# A nanobody on HypA, side chain by side chain

Let us begin with the surface the binder covered: helices bearing both hydrophobic and charged side chains, a leucine-rich strand, and nearby loops. It belongs to our target, the bacterial hydrogenase nickel incorporation protein HypA.

Target sequence: MHETALVKNLIHKLQRVCVEEKAERVVEVSVWLGALCHMSPDHFTEHFLQEASGTCAEHARLRIEASDDIDDPNAQDVLLQSLELETNDEALP

The binder was a nanobody that reached this surface with all three of its binding loops, CDR1, CDR2 and CDR3.

Starting sequence: QLQLVESGGGLVQAGGSMRLSCAASRNFVFSSMGWHRQAPGKQRELVAKIRLRRTYYADSVKGRFTISRDNTKNTVYLQMNSLKVEDTAVYYCAALMLFNDELYWGQGTQVTVSS

Folding the sequences together gives this model.
């Protein structure tokens, strides 16, 4: 089980996205949980809130879709379905 | 099961315009989507890509091609204007999935520019 590692990796990618896109924060994250990822929506949420604390994703609204298709090519994965960022384009000249 | 499906290719006269589309069969966030092309006897080359908010163009197409993205349909477009015979190639859609860094390719669509 790589539950903590999966969520840490997601948070690191979200932080890089915030830097690359010059976003002030992540507003919403929608994730897809593969049937064989061995993480319930409740466990994912708990880890996400813990790892997001102190990052640009700390207050993001989290949405979760869990798959029951064990034959899905991504059945062992956690995947990001959508991402909403808040940017401050007015700060640009 | 993830598939990238290109559409919009075909035959066009030099100086004309054409728009390519690429739709992903699944609604996942890609850190980048873009277009490569391969002319007969040449290596595949990057034409244009769009990251979440930033774009890149090969020098040979700057000012003529525009890449854009419709996140509501998980689709990327390539608007090709002022087409030249040397733009003739098979154009491939490519996408890099954000979460797992896996790169996916479409099967390609032929673009033929005639003089």
């Amino acid at each position: 089980m790589h539950e903590t590692a999966l969520v840490k990796n997601l948070i690191h990618k979200l932080q890089r996205v915030c830097v690359e896109e010059k976003a002030e924060r992540v507003v919403e994250v929608s994730v897809w949980l593969g049937a064989l990822c061995h993480m319930s929506p409740d466990h994912f949420t708990e880890h996400f809130l813990q790892e997001a604390s102190g990052t640009c994703a700390e207050h993001a609204r989290l949405r979760i879709e869990a798959s029951d298709d064990i034959d899905d090519p991504n059945a062992q994965d956690v995947l990001l379905q959508s991402l909403e960022l808040e940017t401050n384009d007015e700060a640009l000249p | 099961q993830l598939q990238l499906v290109e559409s919009g290719g075909g035959l066009v006269q030099a100086g004309g315009s054409m728009r390519l589309s690429c739709a992903a069969s699944r609604n996942f966030v890609f850190s980048s989507m873009g277009w490569h092309r391969q002319a007969p006897g040449k290596q595949r080359e990057l034409v244009a890509k769009i990251r979440l908010r930033r774009t890149y163009y090969a020098d040979s197409v700057k000012g003529r091609f525009t890449i854009s993205r419709d996140n509501t349909k998980n689709t990327v477009y390539l608007q090709m204007n002022s087409l030249k015979v040397e733009d003739t190639a098979v154009y491939y859609c490519a996408a890099l999935m954000l979460f797992n860094d896996e790169l996916y390719w479409g099967q390609g669509t032929q673009v033929t520019v005639s003089s």

Residues are numbered sequentially along each chain, not by an antibody scheme. All structures were predicted, and every effect on binding was computed from them rather than measured. Each trial mutated the running best, initially the starting design, and was compared with it.

## 1. Phe99Arg

In the binder's CDR3, Phe99 rested against the target's Leu6, Leu10 and Val78. With arginine there, predicted binding was weaker. The variant could not be placed reliably, but a charge probably suited these hydrophobic neighbours poorly.

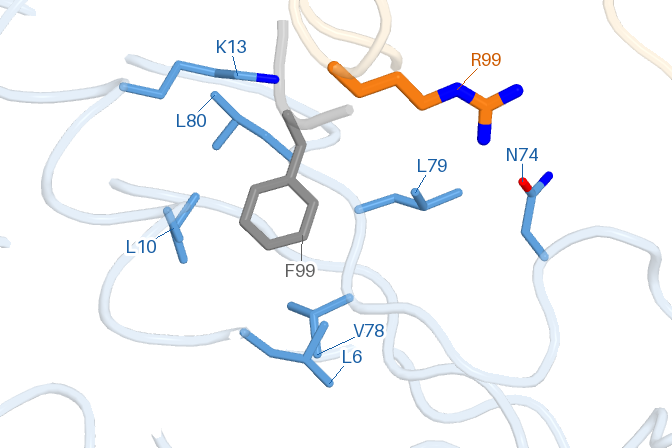
Phe99Arg, with the old side chain gray, the new one orange, and target residues including Leu6, Leu10 and Val78 blue. These views use one predicted model apiece and draw its polar contacts as dashes; some don't hold up in repeat predictions, and the text doesn't count them.

## 2. Leu52Phe

Over in CDR2, Leu52 lay against the target's Val17 and Glu21. Phenylalanine was expected to enhance affinity, and this variant became the running best. The ring kept the same partners, perhaps covering them more fully. The binder's Arg54 also no longer sat near the target's Lys22, which may have eased repulsion between their positive charges.

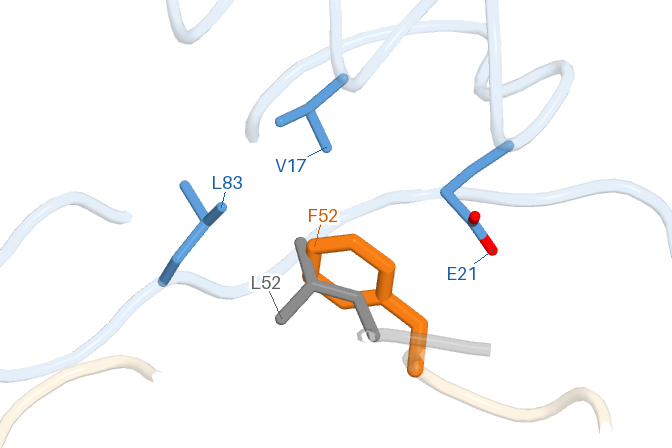
Leu52Phe beside target Val17, Glu21 and Leu83.

## 3. Arg26Asn/Arg53Asn

Arg26, in CDR1, formed a salt bridge with the target's Asp72, hydrogen-bonded to Asn74 and leaned on Trp32. Arg53, in CDR2, only grazed target Glu21, Thr87 and Asp89. With asparagine at both positions, the design was far less likely to bind, by the model. No dependable pose emerged. Arg26 had more to lose, though the pair's effects were not separated here.

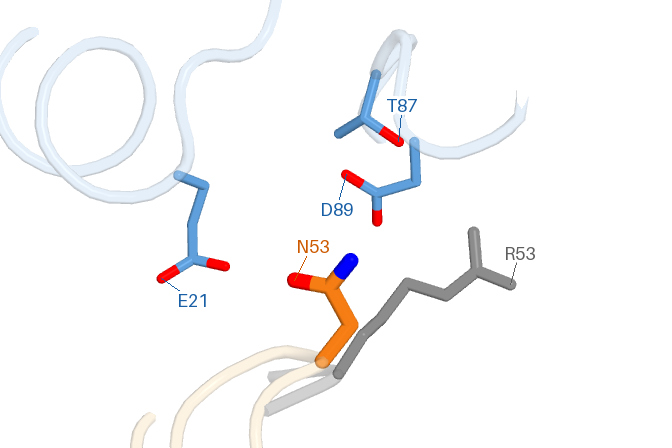
Arg53Asn near target Glu21, Thr87 and Asp89, with the variant overlaid on the earlier pose.

## 4. Asp101Tyr

Back in CDR3, Asp101 made a salt bridge with the target's Lys13. Tyrosine made predicted binding much weaker and left the binder's placement uncertain. Either the lost charge or the added bulk could have been responsible.

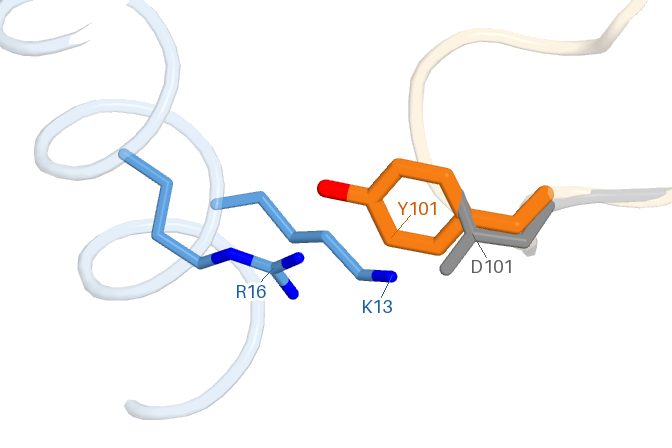
Asp101Tyr, overlaid on the earlier pose, with target Lys13 and Arg16.

## 5. Val29Ser/Phe99Trp

Val29, in CDR1, hydrogen-bonded backbone to backbone with the target's Leu80 and lay along Leu80, Gln81 and Ser82. Phe99 now touched only target Leu10. Together, the mutations were expected to reduce affinity.

Ser29 bonded to the backbone of target Gln81 instead, while Trp99 met Leu79 and Leu80. Losing the backbone pairing may have outweighed the contacts gained in CDR2, though neither mutation was tested alone.

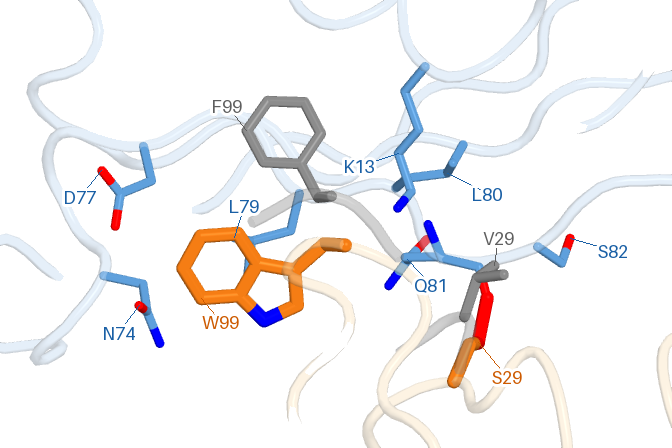
Val29Ser/Phe99Trp along target Leu79, Leu80, Gln81 and Ser82.

## 6. Leu98Arg/Phe99Leu

These are neighbours in CDR3: Leu98 contacted the target's Val17 and Leu80, and Phe99 its Leu10. Predicted binding was far weaker for the double mutant, which had no trustworthy pose. Plausibly, adding a charge while shrinking the adjacent side chain disrupted the hydrophobic packing.

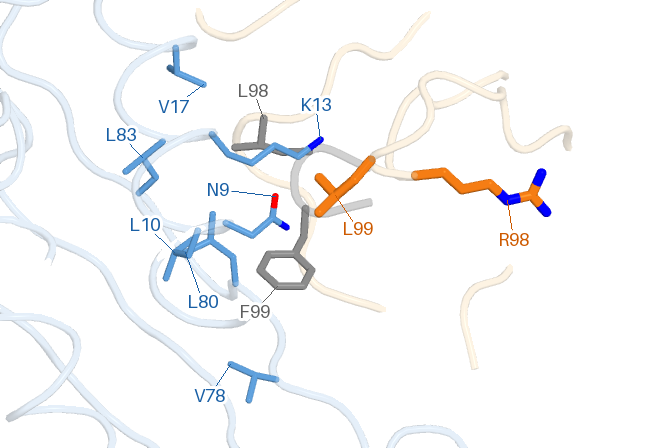
Leu98Arg/Phe99Leu, superimposed on the earlier pose, among target Leu10, Val17 and Leu80.

## 7. Asp101Gln

Here Asp101, the partner of target Lys13, became a polar but neutral glutamine. By the model, this design was much less likely to bind. Its contacts could not be read with confidence, but glutamine is smaller than tyrosine, so lost charge seemed the likelier common cause.

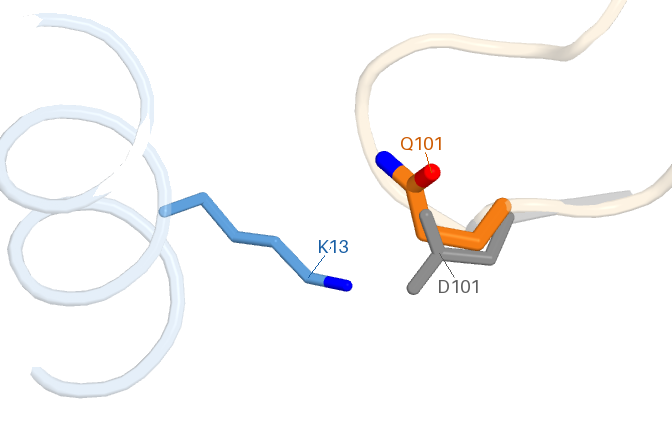
Asp101Gln and target Lys13, with the variant laid over the earlier pose.

## 8. Arg51Ala/Phe99Trp

Arg51, in CDR2, formed a salt bridge with the target's Glu20, while Phe99 sat on its Leu10. Predicted binding was about unchanged by the pair, and the running best stayed.

Ala51 merely brushed target Glu21, Trp99 reached Leu6, Leu10 and Val78, and the binder's Phe52 picked up target Leu83. Either the bridge mattered little or the extra packing offset its loss.

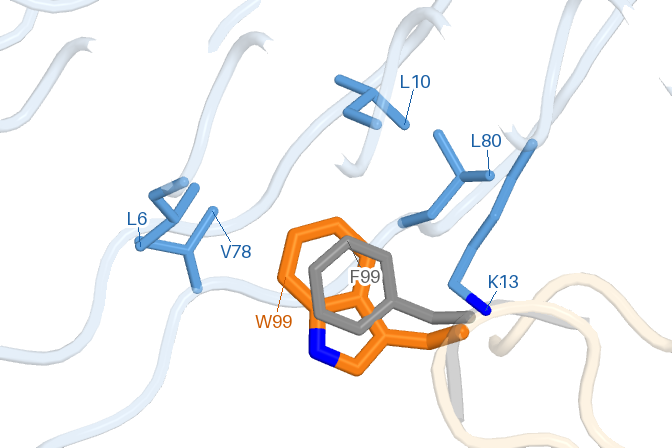
Phe99Trp among target Leu6, Leu10 and Val78.

## 9. Val29Ala/Phe99Trp

This time the tryptophan, replacing the ring on target Leu10, came with a trimming of Val29, which ran along the target's strand from Leu80 to Ser82. Expected affinity hardly moved, and neither mutation was kept.

Ala29 made backbone hydrogen bonds with target Leu80 and Gln81, and Trp99 touched Leu6, Leu10, Val78 and Leu80. Compare trial 5: alanine fared better than serine, probably because the pairing with Leu80 survived.

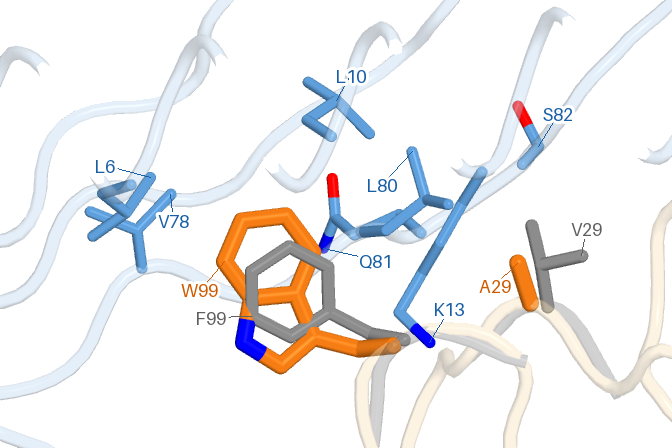
Val29Ala/Phe99Trp with target Leu6, Leu10, Leu80 and Gln81.

## 10. Asp101Asn

Asparagine closely matches the shape of Asp101, which bridged to target Lys13. The mutation was expected to reduce affinity, although less severely than tyrosine or glutamine. Again the pose was unresolved. Shape apparently could not stand in for the negative charge.

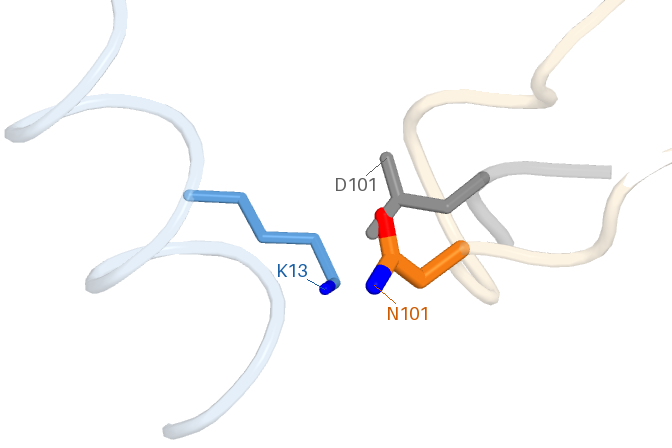
Asp101Asn beside target Lys13.

## 11. Arg26Lys/Val29Thr

Both mutations fell in CDR1, where Arg26 engaged the target's Trp32, Asp72 and Asn74, and Val29 paired with its Leu80. Predicted binding became far weaker, with no reliable arrangement to inspect. Lysine keeps the charge but lacks arginine's flat hydrogen-bonding head, and threonine keeps valine's shape but adds polarity. Either difference might have mattered.

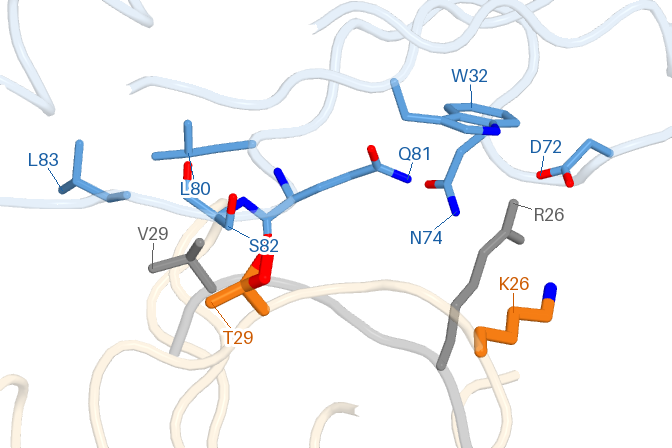
Arg26Lys/Val29Thr with target Trp32, Asp72, Asn74 and Leu80.

## 12. Val29Ala

Now Val29, lying along target Leu80, Gln81 and Ser82, was shortened on its own. The variant was about as likely to bind, by the model, and was not carried forward. Ala29 paired with the backbones of target Leu80 and Gln81, suggesting that the main chain counted for more than valine's bulk. Notice that adding Trp99 to this background, in trial 9, had brought no evident benefit.

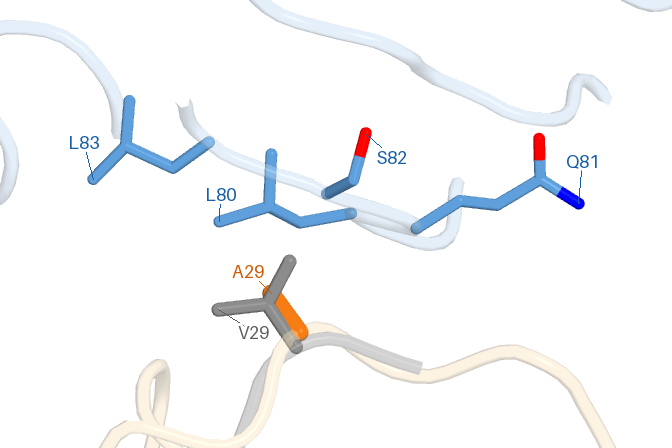
Val29Ala against target Leu80, Gln81, Ser82 and Leu83.

## 13. Met97Glu/Phe99Trp

In CDR3, Met97 had no consistent contact with the target, and Phe99 touched target Leu10. With both mutated, predicted binding was far stronger. This became the running best, retaining Phe52.

Trp99 nestled among the target's Leu6, Leu10, Phe44, Val78, Leu79 and Leu80. It hydrogen-bonded to the backbone of Leu6, while its own backbone bonded to Asn9. Elsewhere, binder Val29 gained target Leu83, and binder Leu98 let go of Leu80.

Tryptophan offers a broad ring and a hydrogen-bond donor, yet no earlier variant carrying it had improved. Glu97 made no steady contact either, so contacts do not explain its part. It may have helped position the loop, but the credit belongs to the pair.

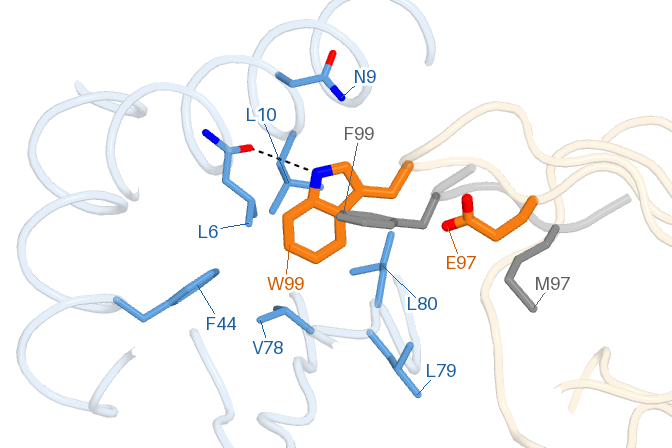
Met97Glu/Phe99Trp with target Leu6, Asn9, Leu10, Phe44 and Val78 to Leu80.

## 14. Arg26Asn

In the new running best, Arg26 bridged to target Asp72, hydrogen-bonded to Asn74 and rested on Trp32 and Leu79. Asparagine was expected to reduce affinity. It only skimmed Asn74, presumably being too short, as well as uncharged, to replace arginine.

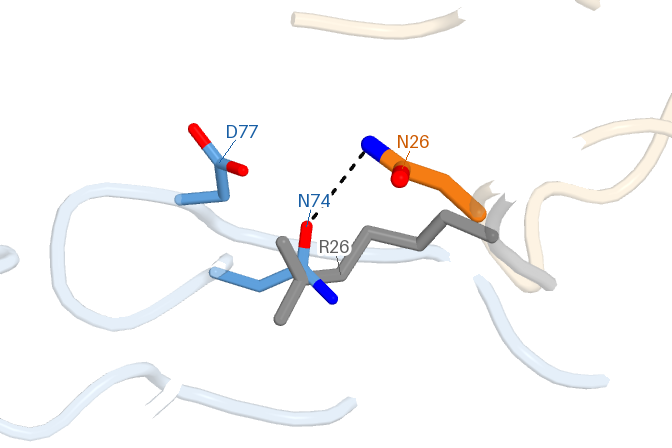
Arg26Asn near target Asn74 and Asp77, with the old binder overlaid on the new pose.

## 15. Arg53His/Trp99Asp

Arg53 now touched the target's Leu92, and Trp99 occupied the hydrophobic patch around its Leu6, Leu10 and Phe44. Replacing both left the design far less likely to bind, by the model. No convincing pose was found. A small acid probably suited that patch badly, echoing arginine in trial 1, although His53 may have contributed.

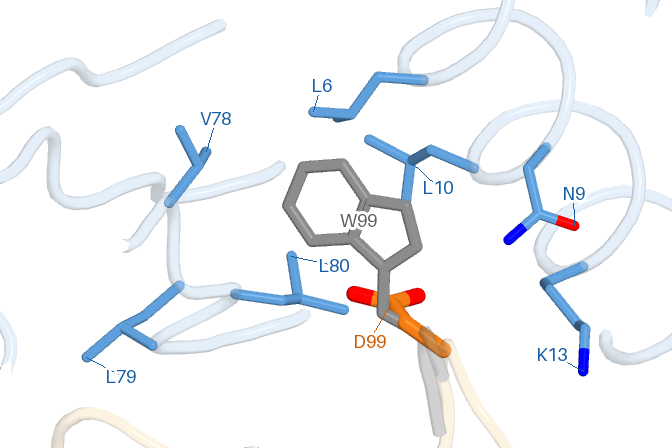
Trp99Asp, superimposed on the earlier pose, amid target Leu6, Asn9, Leu10 and Val78.

## 16. Arg54Gly

Arg54, in CDR2, by now formed salt bridges with the target's Glu20 and Glu21. With glycine, predicted binding was much weaker. Gly54 scarcely reached Glu21, and although binder Arg51 gained a bridge to that residue, Trp99 lost its hydrogen bonds. Lost charge and a more flexible loop may have unsettled the wider interface.

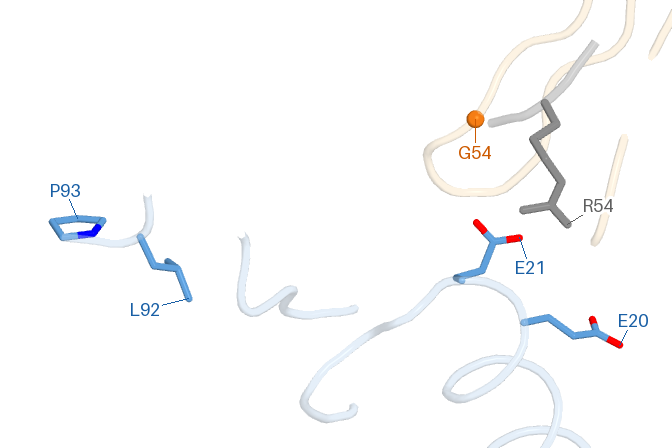
Arg54Gly with target Glu20, Glu21, Leu92 and Pro93.

## 17. Arg26Tyr

An aromatic ring replaced Arg26, which had contacted target Trp32, Asp72, Asn74 and Leu79. The model rated this variant less likely to bind. Tyr26 made only glancing contact with target Pro73 and Asn74, suggesting that size could not substitute for arginine's charge and hydrogen bonding.

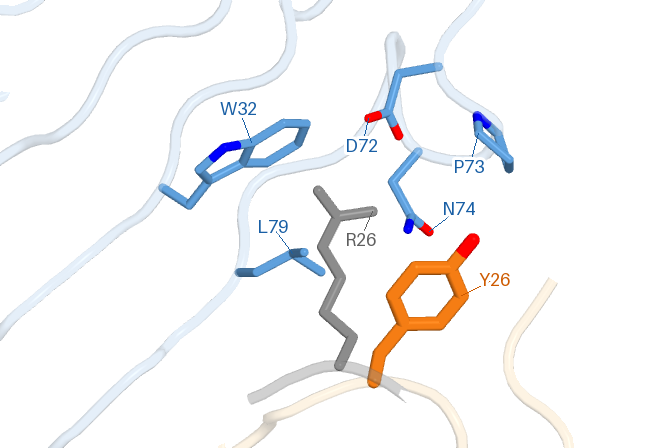
Arg26Tyr with target Trp32, Asp72, Pro73, Asn74 and Leu79.

## What HypA asks of a binder

The best design overall came from trial 13 and carried Leu52Phe/Met97Glu/Phe99Trp. Its predicted binding was far stronger than the starting design's, though its interface was modelled with only moderate confidence.

Final sequence: QLQLVESGGGLVQAGGSMRLSCAASRNFVFSSMGWHRQAPGKQRELVAKIRFRRTYYADSVKGRFTISRDNTKNTVYLQMNSLKVEDTAVYYCAALELWNDELYWGQGTQVTVSS

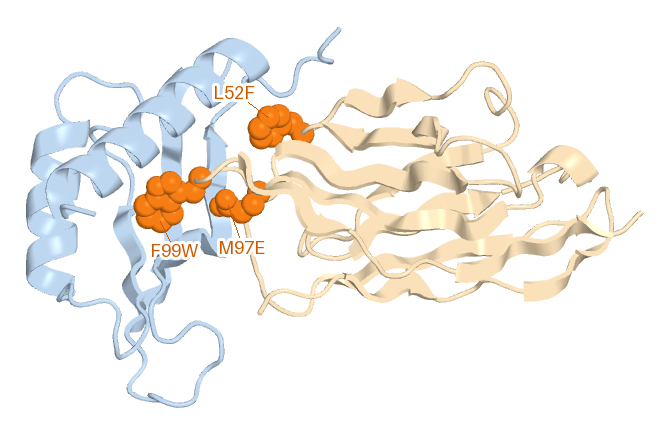
The whole final complex, with the target pale blue, the binder pale orange, and side chains that differ from the start as orange spheres.

So what did the predictions favor? At the hydrophobic patch around target Leu6, Leu10 and Val78, they favored a large aromatic at binder position 99, best as tryptophan accompanied by Glu97. Against target Val17, they preferred phenylalanine to leucine at position 52, with Leu98 retained nearby. At position 29, valine or alanine preserved the backbone pairing with target Leu80.

Around that core, they favored complementary charges: binder Arg26 for target Asp72, Arg54 for Glu20 and Glu21, and Asp101 for Lys13. Arg51 appeared more dispensable, at least alongside Trp99.

The predictions argued most directly against giving up the salt bridges at 26, 54 and 101, or placing a charge at 99. With less certainty, because those mutations came in pairs, they also discouraged a charge at 98 and a polar side chain at 29.